A minibinder against Globin-2

The target is Globin-2, with this sequence: VSQADIAAVQTSWRRCYCSWDNEDGLKFYQTLFDSNSKIRHAFESAGATNDTEMEKQANLFGLMMTQFIDNLDDTTALNYKISGLMATHKTRNVVDPALFAIALNELVKFIGNQQPAWKNVTAVILSQMKIALSSN

The starting design is: GLTPEEERLYIQSGQFYLDVFAEEARRKARRGEAEPPEDLSSEEVARELGRYLLENPGAPADLAADPERAQEVARELREAARRR

This is the structural model for those sequences.
Amino acid sequence: VSQADIAAVQTSWRRCYCSWDNEDGLKFYQTLFDSNSKIRHAFESAGATNDTEMEKQANLFGLMMTQFIDNLDDTTALNYKISGLMATHKTRNVVDPALFAIALNELVKFIGNQQPAWKNVTAVILSQMKIALSSN
Amino acid sequence: GLTPEEERLYIQSGQFYLDVFAEEARRKARRGEAEPPEDLSSEEVARELGRYLLENPGAPADLAADPERAQEVARELREAARRR
């Protein structure tokens, strides 16, 4: 990804994140569930069936994305953080990257601006997630 | 004992969440909603937190929502590790 892509995404995310905990994170998750029944059923089967639990998950997602976005200009730090998140999933044998790809694609749509930059950045993040999930 | 790979995964996952919880606590402190977080980062605390979170799958979201509780959990894990 170019420095221009990084700057565009960092600015875009900072604006989005300003209202994430208030309302927008929950709206993102509701949109994700409405458009992706497989994801909705997975969360419902795990007991996350109310707005309060969904809001907690959305807020955590926002914090995780902030960790990645803030480190786009430091590849070593970025990869370390992605590996850390993937480690939590590997300890639970949750190693299917398709759900991460769906969530990132829906985030790009939800944000609605800087689409080429966001697509480039999320592709890099997803590529590194796949690498981390496939290594021992 | 943990295998070397298990230890690495626990350290990596625990440190990731320590960073996440600290960022949320700092964000709240900047808004005047909480005290600044204590720096509890260490390899030992990260390993113990990684194990704790594996055993308690709902905890990451719960602790992200409650940075004071996250600090309390980290302190308890540090104390438990010191007794081993």

All structures and outcomes here come from computation, and no affinity has been measured.

Trial 1. Gln12 to Asn and Asp19 to Trp, both in the binder's first helix, leave the design far behind the start in the prediction. In the starting design, Gln12 grazes target Ser83, Gly84 and Ala87, and Asp19 forms a salt bridge with target Lys81. The variant cannot be placed reliably on the target. Trading a charge pair for a bulky indole is a plausible cause, though the shorter amide may also contribute.

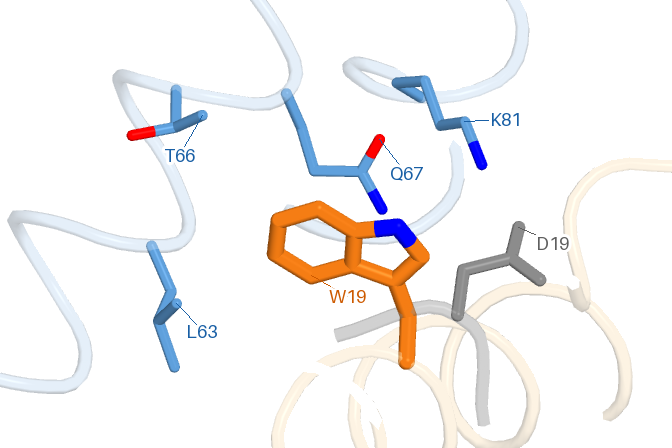
Asp19 to Trp near target Leu63, Thr66, Gln67 and Lys81, with the old side chain gray, the new one orange and target residues blue. The close-ups each come from a single predicted structure, whose polar contacts are dashed; the discussion ignores those that don't recur across predictions.

Trial 2. Pro57 to Tyr, in a loop, and Ala64 to Val, in the third helix, are expected to hurt badly. Pro57 only brushes target Arg92, as Ala64 does target Leu60 and Leu63, yet no dependable complex emerges. Such light contacts explain little. Proline restrains a loop and alanine suits a helix better than valine does, so the binder's own shape may suffer.

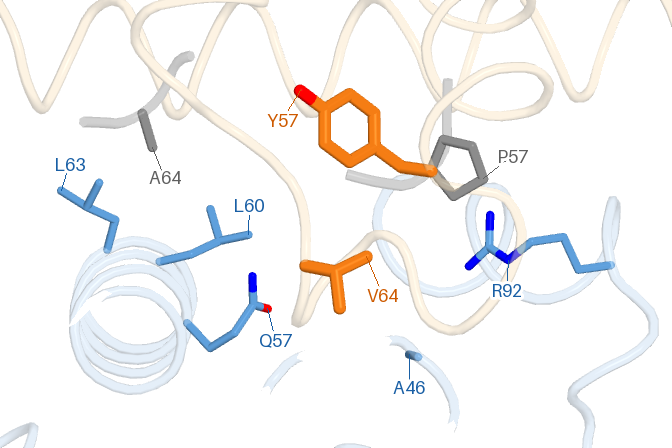
Pro57 to Tyr and Ala64 to Val, with target Ala46, Gln57, Leu60, Leu63 and Arg92.

Trial 3. Glu23 to Gln, in the first helix, gives a far better predicted binder and becomes the working design. The glutamate hardly reaches target Gln67, whereas the glutamine hydrogen bonds to it and packs against target Leu63 and Thr66. A neutral amide can both donate and accept hydrogen bonds and is easier to bury beside leucine, which probably explains the gain. Elsewhere, binder Gln12, Phe16 and Ala65 pick up target Tyr80, Gln67 and Lys56 respectively, while Glu5, Leu9 and Tyr10 lose target Asn136, Lys90 and Thr91.

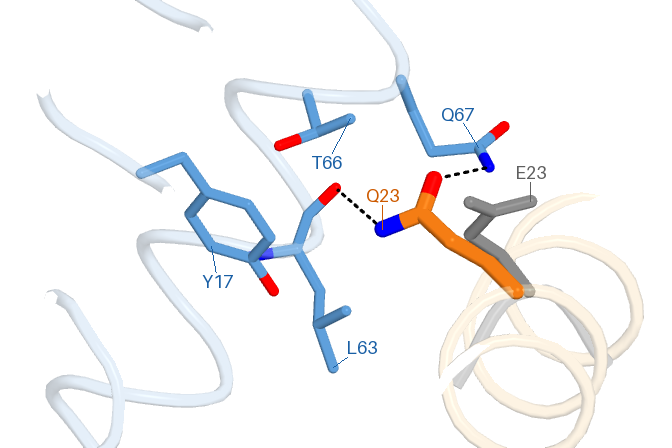
Glu23 to Gln, with target Tyr17, Leu63, Thr66 and Gln67.

Trial 4. With Ser13 to Ala, Gln15 to Asn and Glu24 to Gln, all in the first helix, the design comes out ahead in the prediction, and all three are kept. Glu24 sits close to the like charge of target Asp21. Gln24 removes that pairing, stays against target Leu63 and hydrogen bonds to target Asn59. Asn15 bonds to target Tyr80, where Gln15 has no stable partner, and Ala13 touches the target as lightly as serine does. Binder Arg27 also gains target Tyr17, and Glu5 regains target Asn136. Charge relief and new hydrogen bonds both make sense as causes, but cannot be separated.

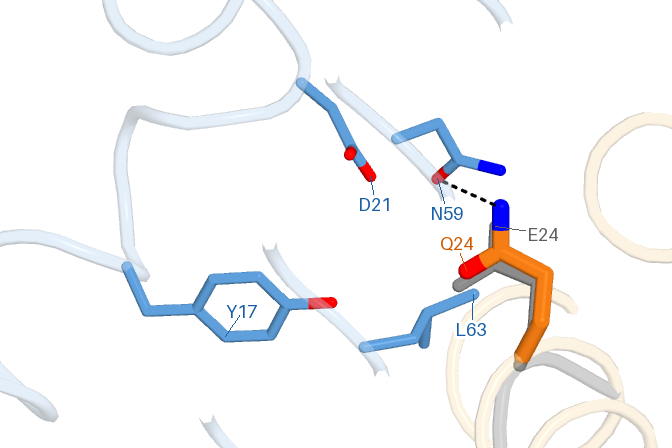
Glu24 to Gln, with target Tyr17, Asp21, Asn59 and Leu63.

Trial 5. Ala13 to Val and Phe16 to Ala are together expected to help, and both enter the working design. Phe16 spreads across target Met64, Gln67, Phe68, Lys81, Gly84 and Leu85, of which Ala16 keeps only Gly84 and Leu85. Val13 now rests on target Gly84. Binder Gln12 gains a hydrogen bond to the backbone of target Tyr80, and binder Tyr17 packs on target Leu85 and bonds to its backbone, while Glu5 and Leu9 lose target Asn136 and Ala87. Removing the ring may let the first helix settle closer, with valine filling the space over the glycine.

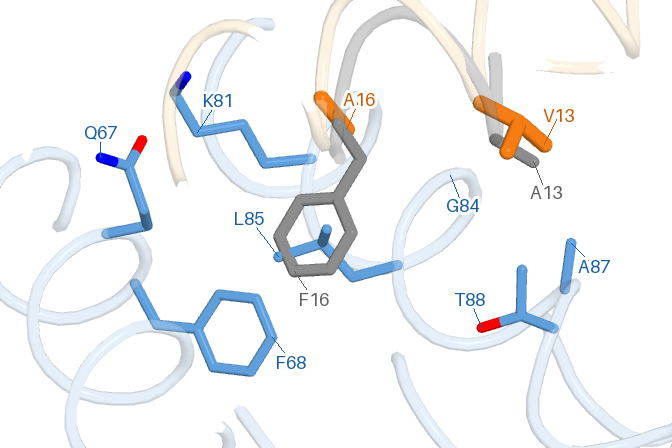
Phe16 to Ala and Ala13 to Val, with target Gln67, Phe68, Lys81, Gly84, Leu85, Ala87 and Thr88.

Trial 6. Ala61 to Ser, in the third helix, leaves the prediction essentially level, so the working design keeps alanine. Both residues lie against target Lys56, and serine adds a hydrogen bond to target Gln57. That bond may only repay the cost of taking the hydroxyl out of water.

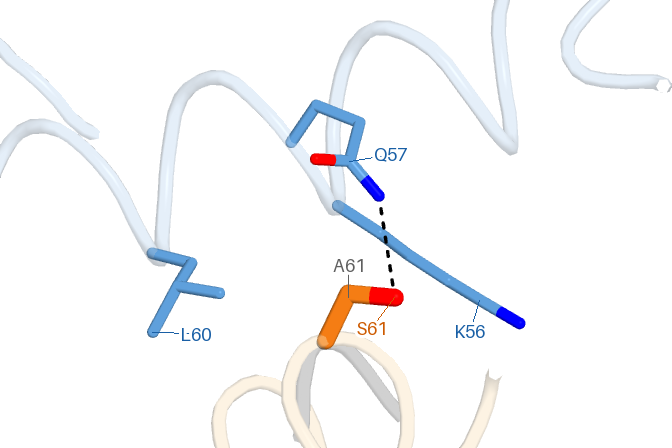
Ala61 to Ser, with target Lys56, Gln57 and Leu60.

Trial 7. Val13 to Ala, Asn15 to Gln and Tyr17 to Phe make a much poorer predicted binder, with no reliable placement. In the working design, Val13 covers target Gly84, Asn15 bonds to target Tyr80, and Tyr17 bonds to target Thr88 and the Leu85 backbone. Phenylalanine keeps the ring but lacks the hydroxyl, an appealing explanation, although the other two mutations also alter contacting residues.

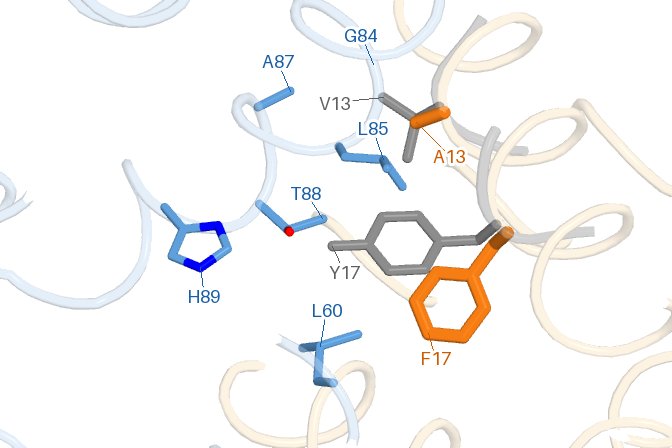
Tyr17 to Phe and Val13 to Ala, laid onto the working design's pose, with target Leu60, Gly84, Leu85, Ala87, Thr88 and His89.

Trial 8. Arg27 to Ala, Pro57 to Thr and Asp62 to Glu put the design well behind in the prediction, and its position becomes uncertain. Arg27, in the first helix, forms a salt bridge with target Asp21, bonds to the backbone of target Tyr17 and Cys18, and packs on that tyrosine. Alanine cannot replace this polar network. Asp62, in the third helix, pairs with target Lys56 near target Glu53, and Pro57 has no lasting contact. The arginine is the obvious suspect, but it is not tested alone.

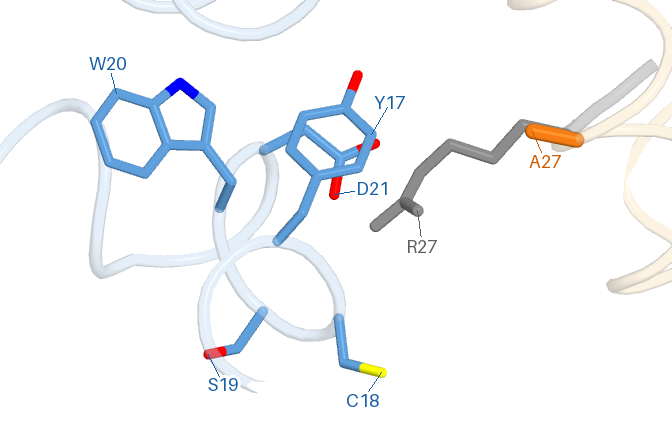
Arg27 to Ala, laid onto the working design's pose, with target Tyr17, Cys18, Ser19, Trp20 and Asp21.

Trial 9. Tyr17 to Val and Leu54 to Ser are expected to hurt severely, and yield no trustworthy complex. Binder Tyr17 lies on target Leu85 and Thr88, while Leu54, from the second helix, lies on target Ala87 and Thr88. Both replacements are smaller, so they probably uncover this shared patch, and valine also lacks the tyrosine's hydroxyl.

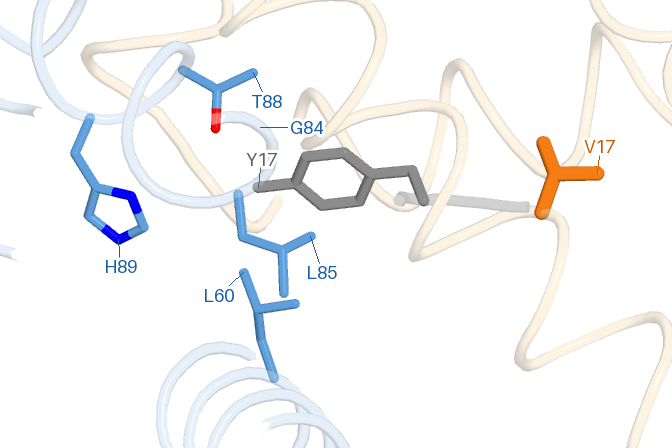
Tyr17 to Val, laid onto the working design's pose, with target Leu60, Gly84, Leu85, Thr88 and His89.

Trial 10. Gln12 to Arg with Pro57 to Ser comes out far behind in the prediction, without a settled binding position. Gln12 packs against target Tyr80 and Gly84 and bonds to the Tyr80 backbone. A longer, charged arginine may not fit that arrangement, or the loop may need its proline despite the absence of a steady target contact.

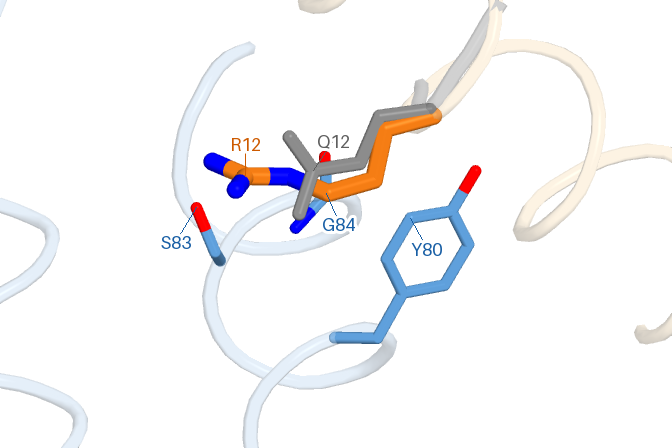
Gln12 to Arg, laid onto the working design's pose, with target Tyr80, Ser83 and Gly84.

Trial 11. Leu54 to Asn and Asp62 to Ser produce a far poorer predicted binder that cannot be placed with confidence. Asparagine puts a polar group where leucine covers target Ala87 and Thr88. Serine removes the like charge near target Glu53, but also gives up the salt bridge to target Lys56. Either loss could matter.

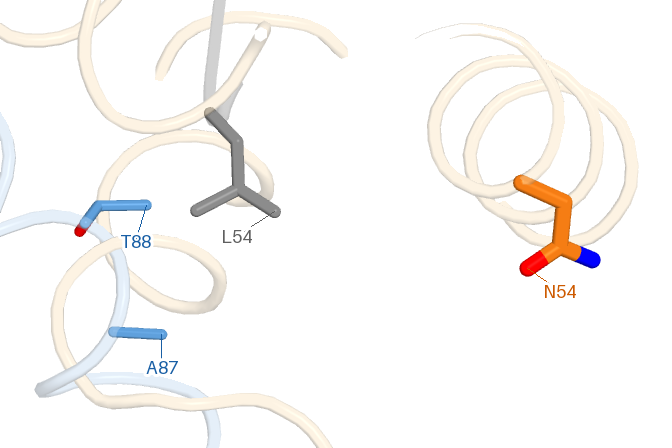
Leu54 to Asn, laid onto the working design's pose, with target Ala87 and Thr88.

Trial 12. Under Pro57 to Tyr and Pro60 to Thr, the design falls a long way behind in the prediction and has no dependable pose. Pro60, in the third helix, rests on target Thr88, while Pro57 has no consistent partner. Replacing both prolines may loosen the lead-in to that helix, which contacts alone would not reveal.

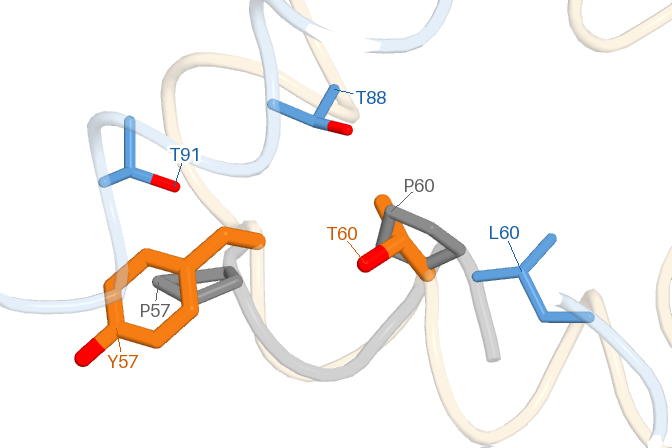
Pro57 to Tyr and Pro60 to Thr, laid onto the working design's pose, with target Leu60, Thr88 and Thr91.

Trial 13. Asp19 to Tyr, Pro60 to His and Ala61 to Trp are expected to hurt greatly. His60 keeps target Thr88 and adds target Leu60, and Trp61 leaves target Lys56 for Ala48, Gln57, Leu60 and Arg92. Tyr19 leans on target Gln67 in place of the salt bridge with target Lys81. Binder Asn15 and Arg27 lose their hydrogen bonds to target Tyr80 and the Cys18 backbone. The larger rings appear to gain packing at the expense of polar contacts that matter more.

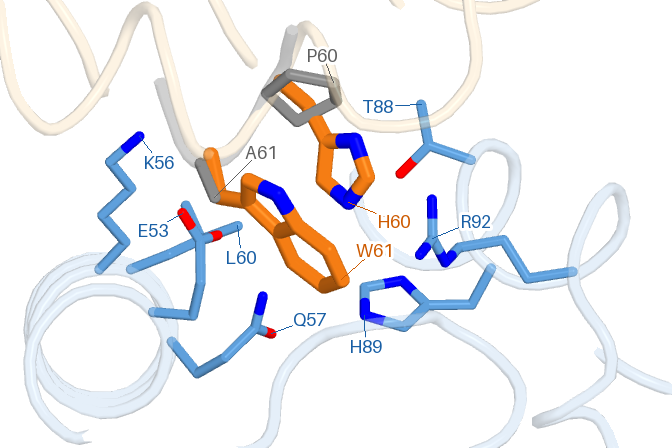
Ala61 to Trp and Pro60 to His, with target Glu53, Lys56, Gln57, Leu60, Thr88, His89 and Arg92.

Trial 14. Arg8 to Glu, Val13 to Ala and Glu68 to Asp give a much poorer predicted binder with no clear placement. Only Val13, on target Gly84, holds a steady contact beforehand. Alanine at 13 is tolerated alongside Phe16 in trial 4, so valine may matter more once that ring is gone. Reversing a charge in the first helix or shortening Glu68 in the fourth could also be responsible.

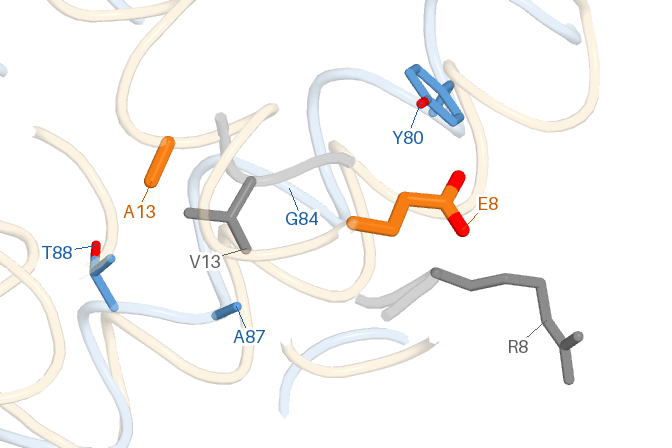
Val13 to Ala and Arg8 to Glu, laid onto the working design's pose, with target Tyr80, Gly84, Ala87 and Thr88.

Trial 15. Val20 to Tyr and Ala61 to Leu land far behind in the prediction, with no reliable complex. Val20, in the first helix, fits against target Leu63 and Leu85, and Ala61 against target Lys56. Both replacements add bulk and may push the partners apart. That would fit alanine and serine being tolerated at 61, and tryptophan appearing in a much poorer variant.

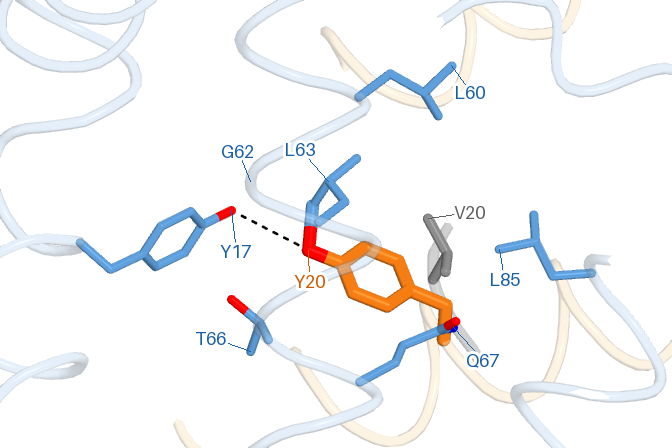
Val20 to Tyr, with target Tyr17, Leu60, Gly62, Leu63, Thr66, Gln67 and Leu85.

Trial 16. Gln12 to His, Pro57 to Ala and Asp62 to Glu are expected to do considerable harm, and the pose is again uncertain. A rigid histidine may miss glutamine's bond to the target Tyr80 backbone. Glutamate keeps the charge that pairs with target Lys56, but could bring it nearer target Glu53. Pro57 is never changed alone, so its share remains unknown.

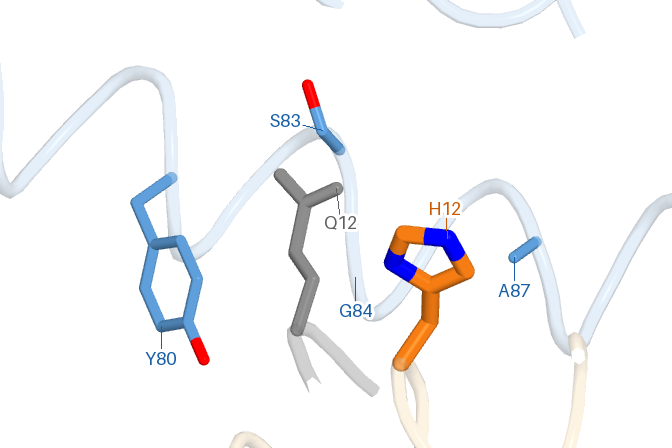
Gln12 to His, with target Tyr80, Ser83, Gly84 and Ala87.

Trial 17. Asp19 to Ser, Val20 to Met and Leu53 to Ser make a far poorer predicted binder that finds no convincing position. Serine cannot form the salt bridge with target Lys81, and methionine may be too long for the space by target Leu63 and Leu85. Leu53, in the second helix, only skims target Thr88, but may support the binder's fold.

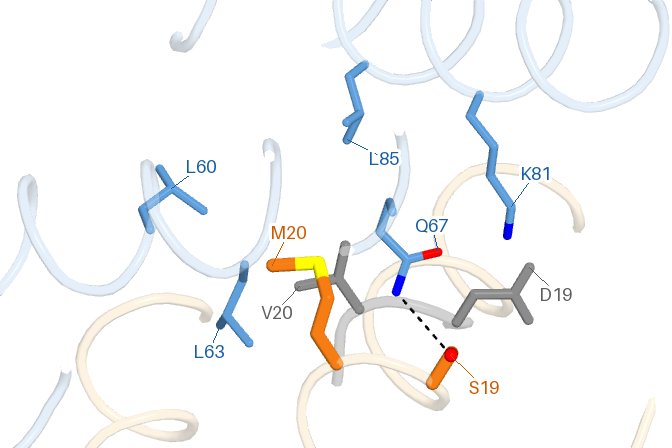
Val20 to Met and Asp19 to Ser, with target Leu60, Leu63, Gln67, Lys81 and Leu85.

The best design overall comes from trial 5 and carries Ser13 to Val, Gln15 to Asn, Phe16 to Ala, Glu23 to Gln and Glu24 to Gln. It is a far better predicted binder than the start, with a confidently modelled interface.

Its sequence is: GLTPEEERLYIQVGNAYLDVFAQQARRKARRGEAEPPEDLSSEEVARELGRYLLENPGAPADLAADPERAQEVARELREAARRR

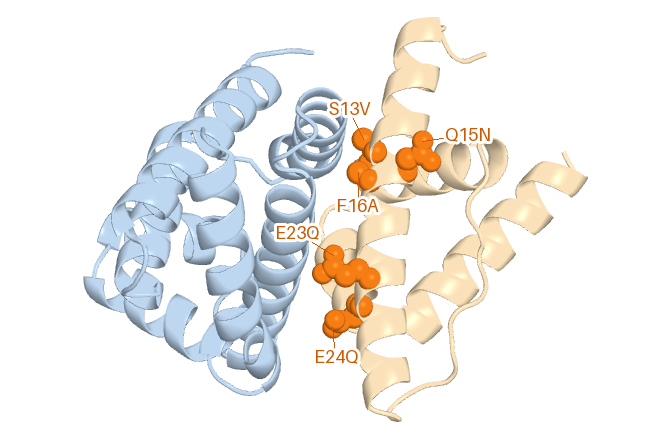
The whole final complex, with the target pale blue, the binder pale orange and side chains that differ from the start as orange spheres.

Against Globin-2, the predictions favor a closely seated first helix with compact nonpolar residues, Val13, Ala16 and Val20, over target Gly84, Leu85 and Leu63. Binder Tyr17 adds packing and hydrogen bonds at target Leu85 and Thr88, with Leu54 and Pro60 covering more of Thr88. Neutral amides are favored around this core: Gln12 and Asn15 at target Tyr80, Gln23 at target Gln67, and Gln24 at target Asn59. Charged residues sit opposite complementary ones, with Asp19 at target Lys81, Arg27 and Arg31 at target Asp21, and Asp62 at target Lys56. The backbone of binder Ala64 also bonds to target Asn59.

The predictions argue against acids at binder positions 23 and 24, bulk at 20 and 61, polar residues at 54, and giving up Tyr17, the salt bridges or the prolines at 57 and 60. Only Gln23 is shown to help by itself, and serine at 61 to make little difference. The other preferences are inferred from mutations made together.